# Mutations in a minibinder against a Fulvivirga response regulator

The binder covered a surface of a Fulvivirga response regulator formed by a helix near the N-terminus, several neighboring loops and the start of a later helix. This surface combined exposed aliphatic and aromatic side chains with acidic and basic ones. All structures and changes in binding described here were computational predictions, not measured results.

Target sequence, possibly a single domain of the protein: MASKILVYDDDSDILEICKYILESRGYEVFTRQTCGQVLDDLKEVRPDAVIMDNWIPTIGGVRATQLIKQDEEFFKTPVLLFTASKNAQALAIEGGADDYMEKPFSLKAMEEAVKRLLSASN

Starting binder, 68 residues: MKKEKEYTKEELRAQLEFLMQLKYEIEYMEAKISREEREDLIKRVERIMVRLEKQLERKEREAEEEQQ

Folding the sequences together gives this model.
């Protein structure tokens, strides 16, 4: 049974690239362009991990991550924060994200980070 | 509904470097991707790069004006 990855990014080209790459690695991938409905998305998808872009409307990736981690049902869902900002660690700590990746990063590093997230949640 | 983000020059450069690396990795990615699919992904990366390059050019121009 394939792990479910939910990816948030406001750029549809980024979402299609991520979807294709992750599906080629055997994941089932769901994408969203906004995060204001993040808890509803989690109820619908029930993902095994979330990839969250820091700069995503309407509330931002940090706040969306906080909502996940404060929710009684979904607080254990691993969240990987992507950012181009060099303060990535501080943003991840503020949101409660389980891990972060600063751009630029390789596809291999992304795949390994996702594997680590899924292993930790076991 | 989309809002243009106000990235710093450093953030724009980091994203462009990431996209250049991603384009290279997609071009040489081994596996079950057709030539047409590979070209589509590369075009998507290039579209993003063009948009960010324009933002970086604007930021560089603004910095020059501030030093005058």

The binder's N-terminal loop lay against target Trp55. Its first helix ran past target Ala84 to Lys86 and Lys103 to Leu107, and its second followed the target from Asp11 to Tyr20. Each variant was built from and compared with the parent sequence, meaning the best design up to that point.

## Variant 1: R51L

Arg51, in the binder's second helix, formed a salt bridge with target Asp11. Its mutation to leucine was expected to reduce affinity, and the parent sequence was kept. Leu51 made no persistent contact with the target, although binder Val45 now reached target Ile17. The likely cost was the lost charge pair, which a hydrocarbon side chain could not replace.

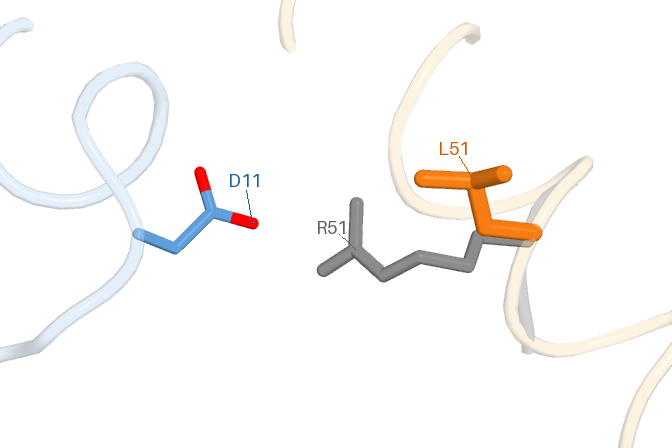
R51L beside target Asp11, with the old side chain in gray, the new one in orange and the target in blue. Here and below, any dashes link polar atoms that lie close in one sampled model; a bond that most other predictions lack is treated as absent in the text.

## Variant 2: E17Q/L22E/R51A

In the binder's first helix, Glu17 rested against target Pro104, and Leu22 against target Ile17 and Leu107. Binder Arg51 paired with target Asp11. The triple mutation was strongly disfavored by the calculation and was discarded. No reliable binding arrangement emerged, so new contacts could not be assigned. A carboxylate between aliphatic side chains and the removal of a salt bridge were both plausible liabilities, but their effects were not separated.

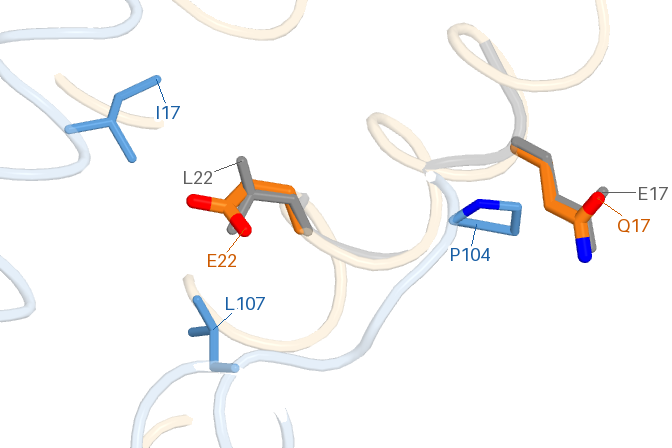
L22E and E17Q overlaid on the earlier design's pose, with target Ile17, Pro104 and Leu107.

## Variant 3: Y7W/F18E/L22P

Tyr7, in the binder's N-terminal loop, touched target Trp55. In the first helix, Phe18 lay across target Lys103, Pro104 and Phe105, and Leu22 met target Ile17 and Leu107. A large reduction in affinity was expected, and the variant was dropped. The binder could not be placed on the target with any certainty. Glutamate may have been unsuited to the largely nonpolar site of the ring, and proline, which lacks a backbone amide hydrogen, may have distorted the helix.

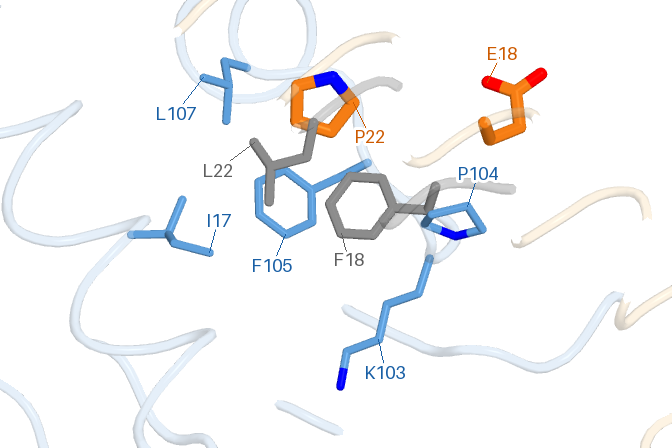
F18E and L22P with target Ile17, Lys103, Pro104, Phe105 and Leu107.

## Variant 4: K2L

Lys2, near the tip of the binder's N-terminal loop, had no lasting contact with the target. Leucine left the predicted affinity essentially unchanged and was not adopted. It did reach target Thr58, but a contact made from a presumably mobile terminus seemed to add little.

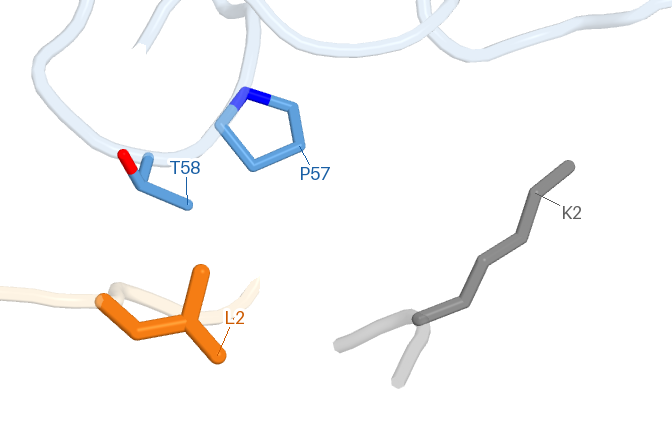
K2L near target Pro57 and Thr58, with the old binder overlaid on the new pose.

## Variant 5: E17D

Binder Glu17 lay against target Pro104 from the first helix. The calculation disfavored aspartate, so glutamate stayed. Asp17 only grazed the proline. Because the charge was conserved, the shorter reach was a likely cause, perhaps together with aspartate's lower tendency to form helices.

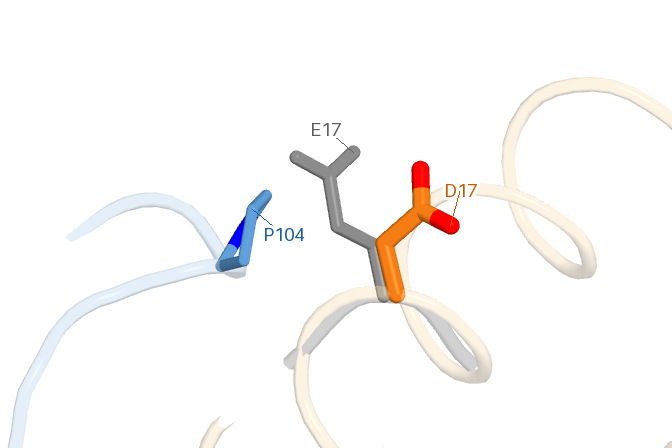
E17D beside target Pro104.

## Variant 6: K5R/E11Y/A14N

Lys5, in the binder's N-terminal loop, touched target Trp55. In the first helix, Glu11 contacted target Ala84 and Ser85 and hydrogen-bonded to the serine, while Ala14 lay just within reach of target Ala84, Lys103 and Pro104. Together the mutations were expected to reduce affinity sharply, and none was retained.

Arg5 formed a salt bridge with target Asp10, hydrogen-bonded to the Trp55 backbone and touched Trp55 and Ile56. Tyr11 met target Trp55 and Ala84 but no longer engaged Ser85. Asn14 made only faint contacts, and binder Gln15 lost target Ala84. Disruption around Ala84 and Ser85 may have outweighed the arginine's new interactions, although no single mutation could be blamed.

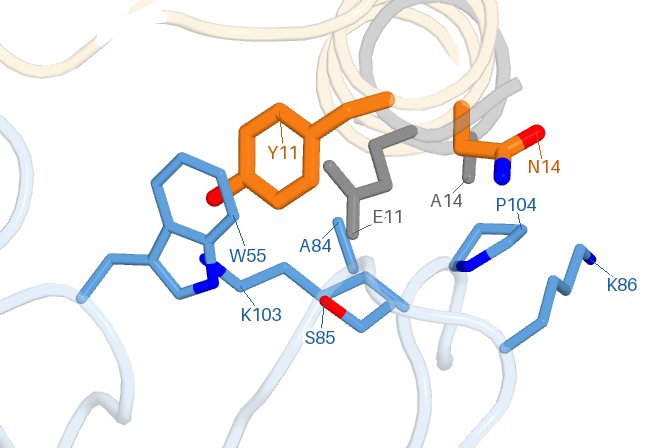
E11Y and A14N with target Trp55, Ala84, Ser85, Lys86, Lys103 and Pro104.

## Variant 7: I48V

Ile48, in the binder's second helix, sat against target Asp11, Asp13 and Ile14. Valine was expected to enhance affinity, and this variant became the parent sequence. Val48 kept the same partners, while binder Val45 gained contact with target Ile17 and binder Arg47 settled against target Asp13. Removing one carbon may have let the helix fit more closely to the target.

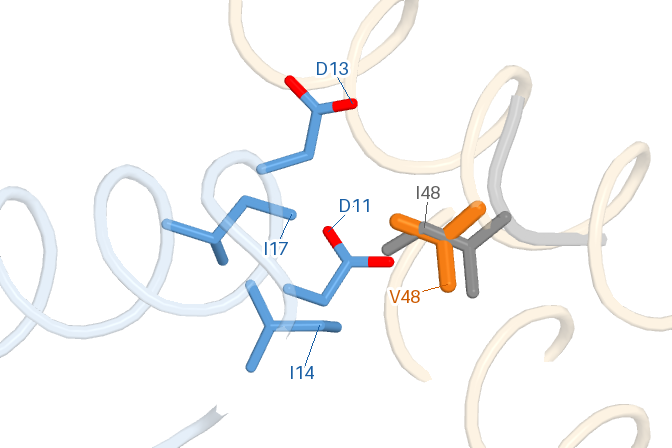
I48V with target Asp11, Asp13, Ile14 and Ile17.

## Variant 8: E6D/Y7W/F18L

In the parent sequence, loop residues Glu6 and Tyr7 both touched target Trp55, and Phe18 covered target Lys103, Pro104 and Phe105. The calculation strongly disfavored this combination, which was set aside.

Asp6 came away from the target, Trp7 only brushed Trp55, and Leu18 retained Pro104 alone. The binder moved, and its Glu11 lost target Ala84 and Ser85, including the hydrogen bond. New contacts from binder Lys2, Gln15 and Leu22, to target Trp55, Pro104 and Phe105 respectively, did not compensate. Leucine may have been too small to replace the ring, but the loop mutations could also have contributed.

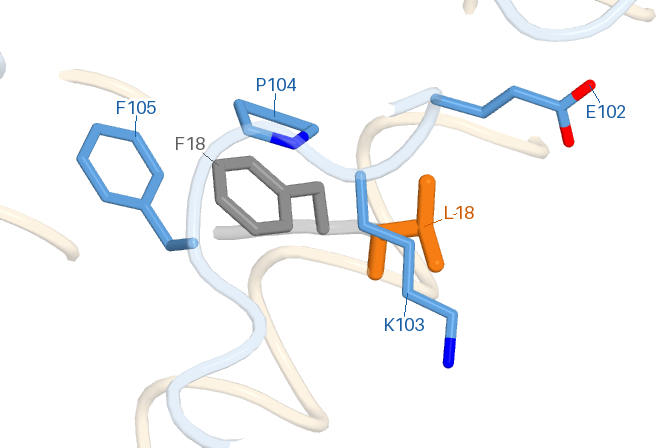
F18L with target Glu102, Lys103, Pro104 and Phe105.

## Variant 9: K3A

Lys3, in the binder's N-terminal loop, formed a salt bridge with target Asp10 in the parent sequence. Mutation to alanine was expected to have little effect on affinity, and lysine was kept. Ala3 had no regular target partner, and binder Arg47 fitted less closely against target Asp13. The terminal salt bridge was probably too exposed or transient to matter much.

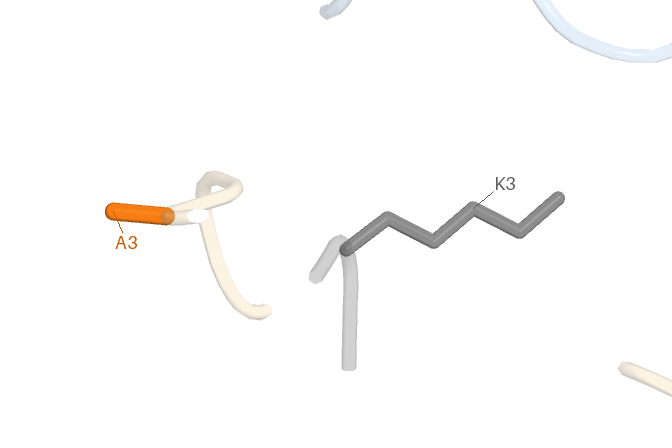
K3A with the old binder overlaid on the new pose and no target residue near enough to be drawn.

## Variant 10: Y7M/E10S/F18W

Binder Tyr7 touched target Trp55 from the loop. In the first helix, Glu10 formed a salt bridge with target Lys86, and Phe18 covered target Lys103 to Phe105. This variant was favored by the calculation, and all three mutations passed into the parent sequence.

Met7 preserved the Trp55 contact, whereas Ser10 scarcely reached Lys86. Trp18 kept the partners of phenylalanine, extended to target Ile14 and hydrogen-bonded to the Phe105 backbone. Binder Glu11 gained a hydrogen bond to target Trp55, binder Ala14 closed on target Ala84, and binder Gln15 switched from Ala84 to target Lys103. Binder Gln21 lost its hydrogen bond to the Phe105 backbone, and binder Leu22 lost target Ile17. The indole's larger surface and NH donor offered a plausible explanation for the gain, but F18W was never examined alone.

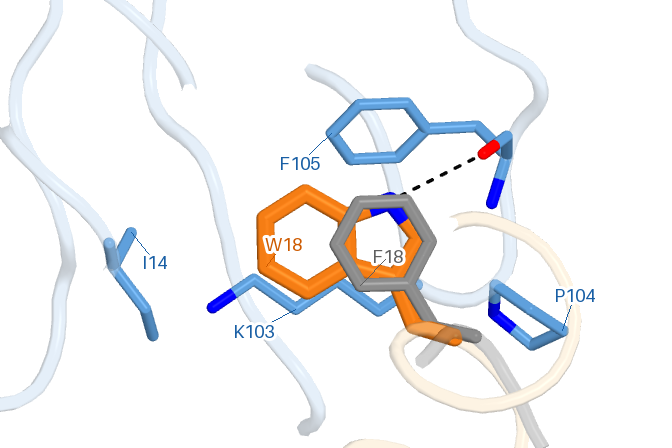
F18W with target Ile14, Lys103, Pro104 and Phe105.

## Variant 11: K3A

In the new parent sequence, binder Lys3 no longer had a consistent target partner. The calculation neither favored nor disfavored alanine, and the parent sequence stood. Ala3 only skimmed target Thr58. As before, this loop position appeared to contribute little.

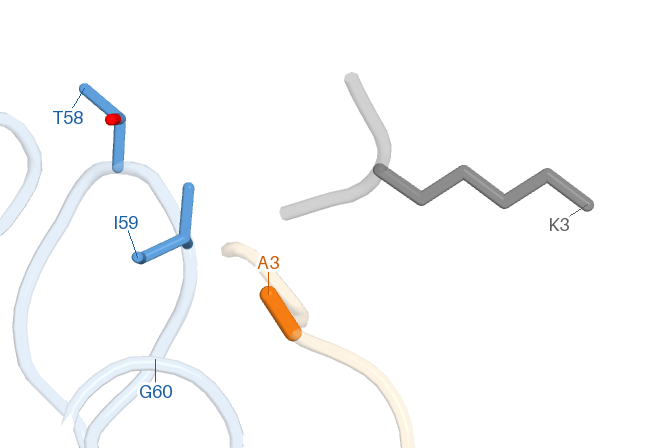
K3A near target Thr58, Ile59 and Gly60, with the old binder overlaid on the new pose.

## Variant 12: K2T

Binder Lys2 made only glancing contact with target Thr58. With threonine, the expected affinity was about the same, and the mutation was not carried forward. Thr2 stayed clear of the target, consistent with a position outside the main interface.

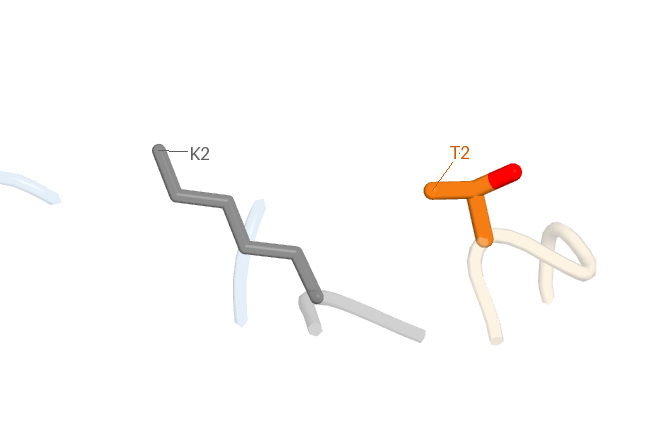
K2T with the old binder overlaid on the new pose and no target residue within drawing range.

## Variant 13: K2L/K5G/L41R

In the binder's N-terminal loop, Lys2 grazed target Thr58 and Lys5 lay against target Trp55. Leu41, in the second helix, contacted target Ile17 and Tyr20. These mutations were expected to reduce affinity and were not kept.

Leu2 had no target partner, Gly5 hardly reached Trp55, and Arg41 kept Tyr20 but lost Ile17. Binder Ile33 lost contact with Tyr20, binder Glu37 lost its hydrogen bond to that residue, and binder Trp18 lost target Ile14. A new salt bridge from binder Glu30 to target Arg25 and a hydrogen bond from binder Asp40 to Tyr20 did not make up the difference. Since K2L had been neutral in an earlier parent sequence, the missing side chain at position 5 or the charge at position 41 was the likelier cause.

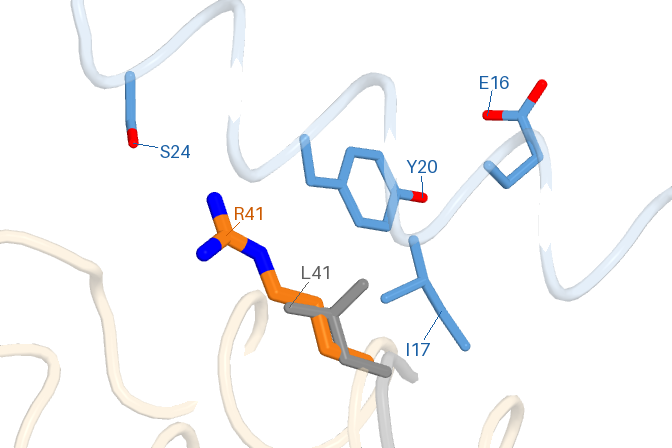
L41R with target Glu16, Ile17, Tyr20 and Ser24.

## Variant 14: E4G

Glu4, in the binder's N-terminal loop, lay at the fringe of target Pro57 and Thr58. No appreciable change in affinity was expected from glycine, so the parent sequence was retained. Gly4 lost even these light contacts, suggesting that they had provided little.

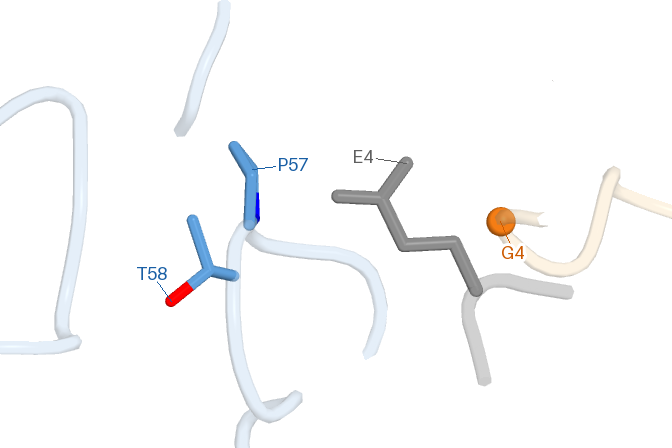
E4G near target Pro57 and Thr58.

## Variant 15: L22K

Leu22, in the binder's first helix, rested against target Leu107. Lysine was heavily disfavored by the calculation, and leucine remained. Lys22 touched target Ser106 and Leu107 and hydrogen-bonded to the Phe105 backbone, while binder Lys3 paired with target Asp9 and Asp10. However, binder Lys5, Trp18 and Val48 lost target Trp55, Ile14 and Asp11, respectively. Partly burying a charge probably cost more than the hydrogen bond returned. This single mutation supported a preference for a nonpolar, helix-compatible residue here, in line with the earlier variants containing L22E and L22P.

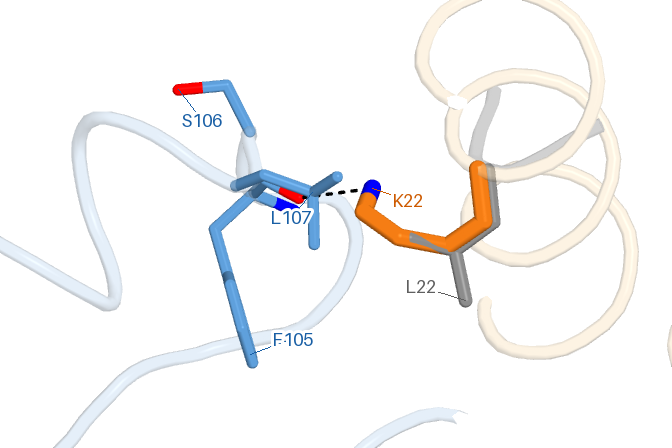
L22K with target Phe105, Ser106 and Leu107.

## Variant 16: V45A

Val45, in the binder's second helix, contacted target Ile17. Alanine was expected to enhance affinity and was adopted. Ala45 made only marginal contact with Ile17, so the contacts did not explain the gain. Relief of crowding or alanine's greater helix propensity may have been responsible.

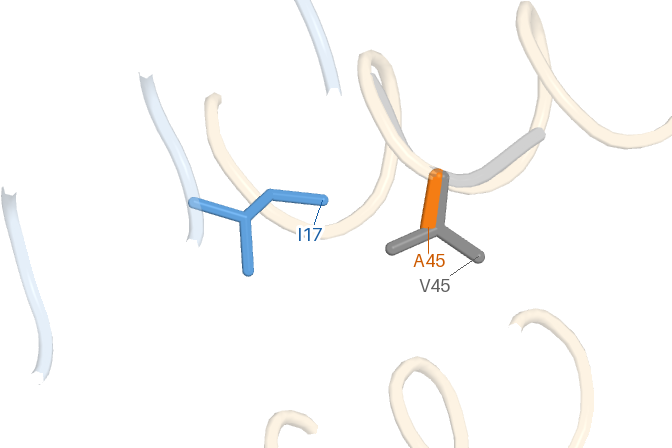
V45A beside target Ile17.

## Final design

The best design carried Y7M/E10S/F18W/V45A/I48V. The calculation favored it by a wide margin over the starting binder, and its interface was predicted with confidence.

Final sequence: MKKEKEMTKSELRAQLEWLMQLKYEIEYMEAKISREEREDLIKRAERVMVRLEKQLERKEREAEEEQQ

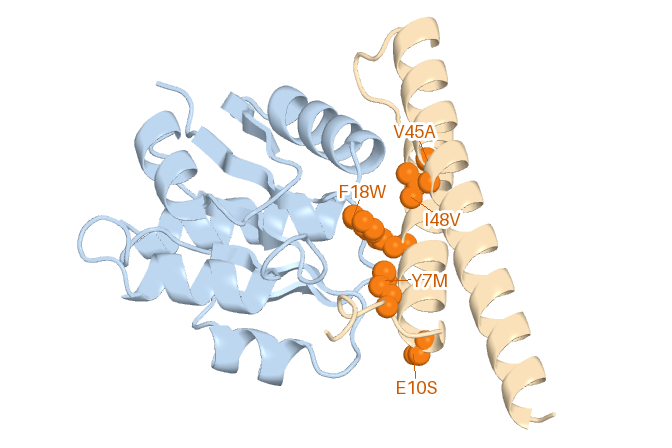
The final complex, with the target in pale blue, the binder in pale orange and the side chains that differ from the start as orange spheres.

## What the predictions favored on this target

At the center of the interface, the predictions favored a large aromatic residue at binder position 18, covering target Ile14 and Lys103 to Phe105, and leucine at position 22 against target Leu107. Tryptophan at 18 belonged to the best design, although it arrived with other mutations. Binder position 17 did better with glutamate than aspartate beside target Pro104.

Along the binder's second helix, the predictions favored arginine at 51 opposite target Asp11 and smaller nonpolar residues at 45 and 48, namely alanine and valine. Binder Arg44 and Arg47 paired with target Asp13, Glu37 hydrogen-bonded to target Tyr20, and Glu25 hydrogen-bonded to the target Leu107 backbone, but these were never varied. Binder Leu41 against target Ile17 and Tyr20, Glu11 beside target Ser85, and Lys5 and Met7 against target Trp55 completed the modelled interface, with evidence only from combined mutations.

The predictions argued against a charge at binder position 22, a shorter acid at 17 and removal of the positive charge at 51. Less directly, they argued against proline at 22, loss of the ring at 18 and arginine at 41. Binder positions 2 to 4 tolerated every single mutation tried, and extra salt bridges at the periphery did not rescue variants that lost contacts elsewhere.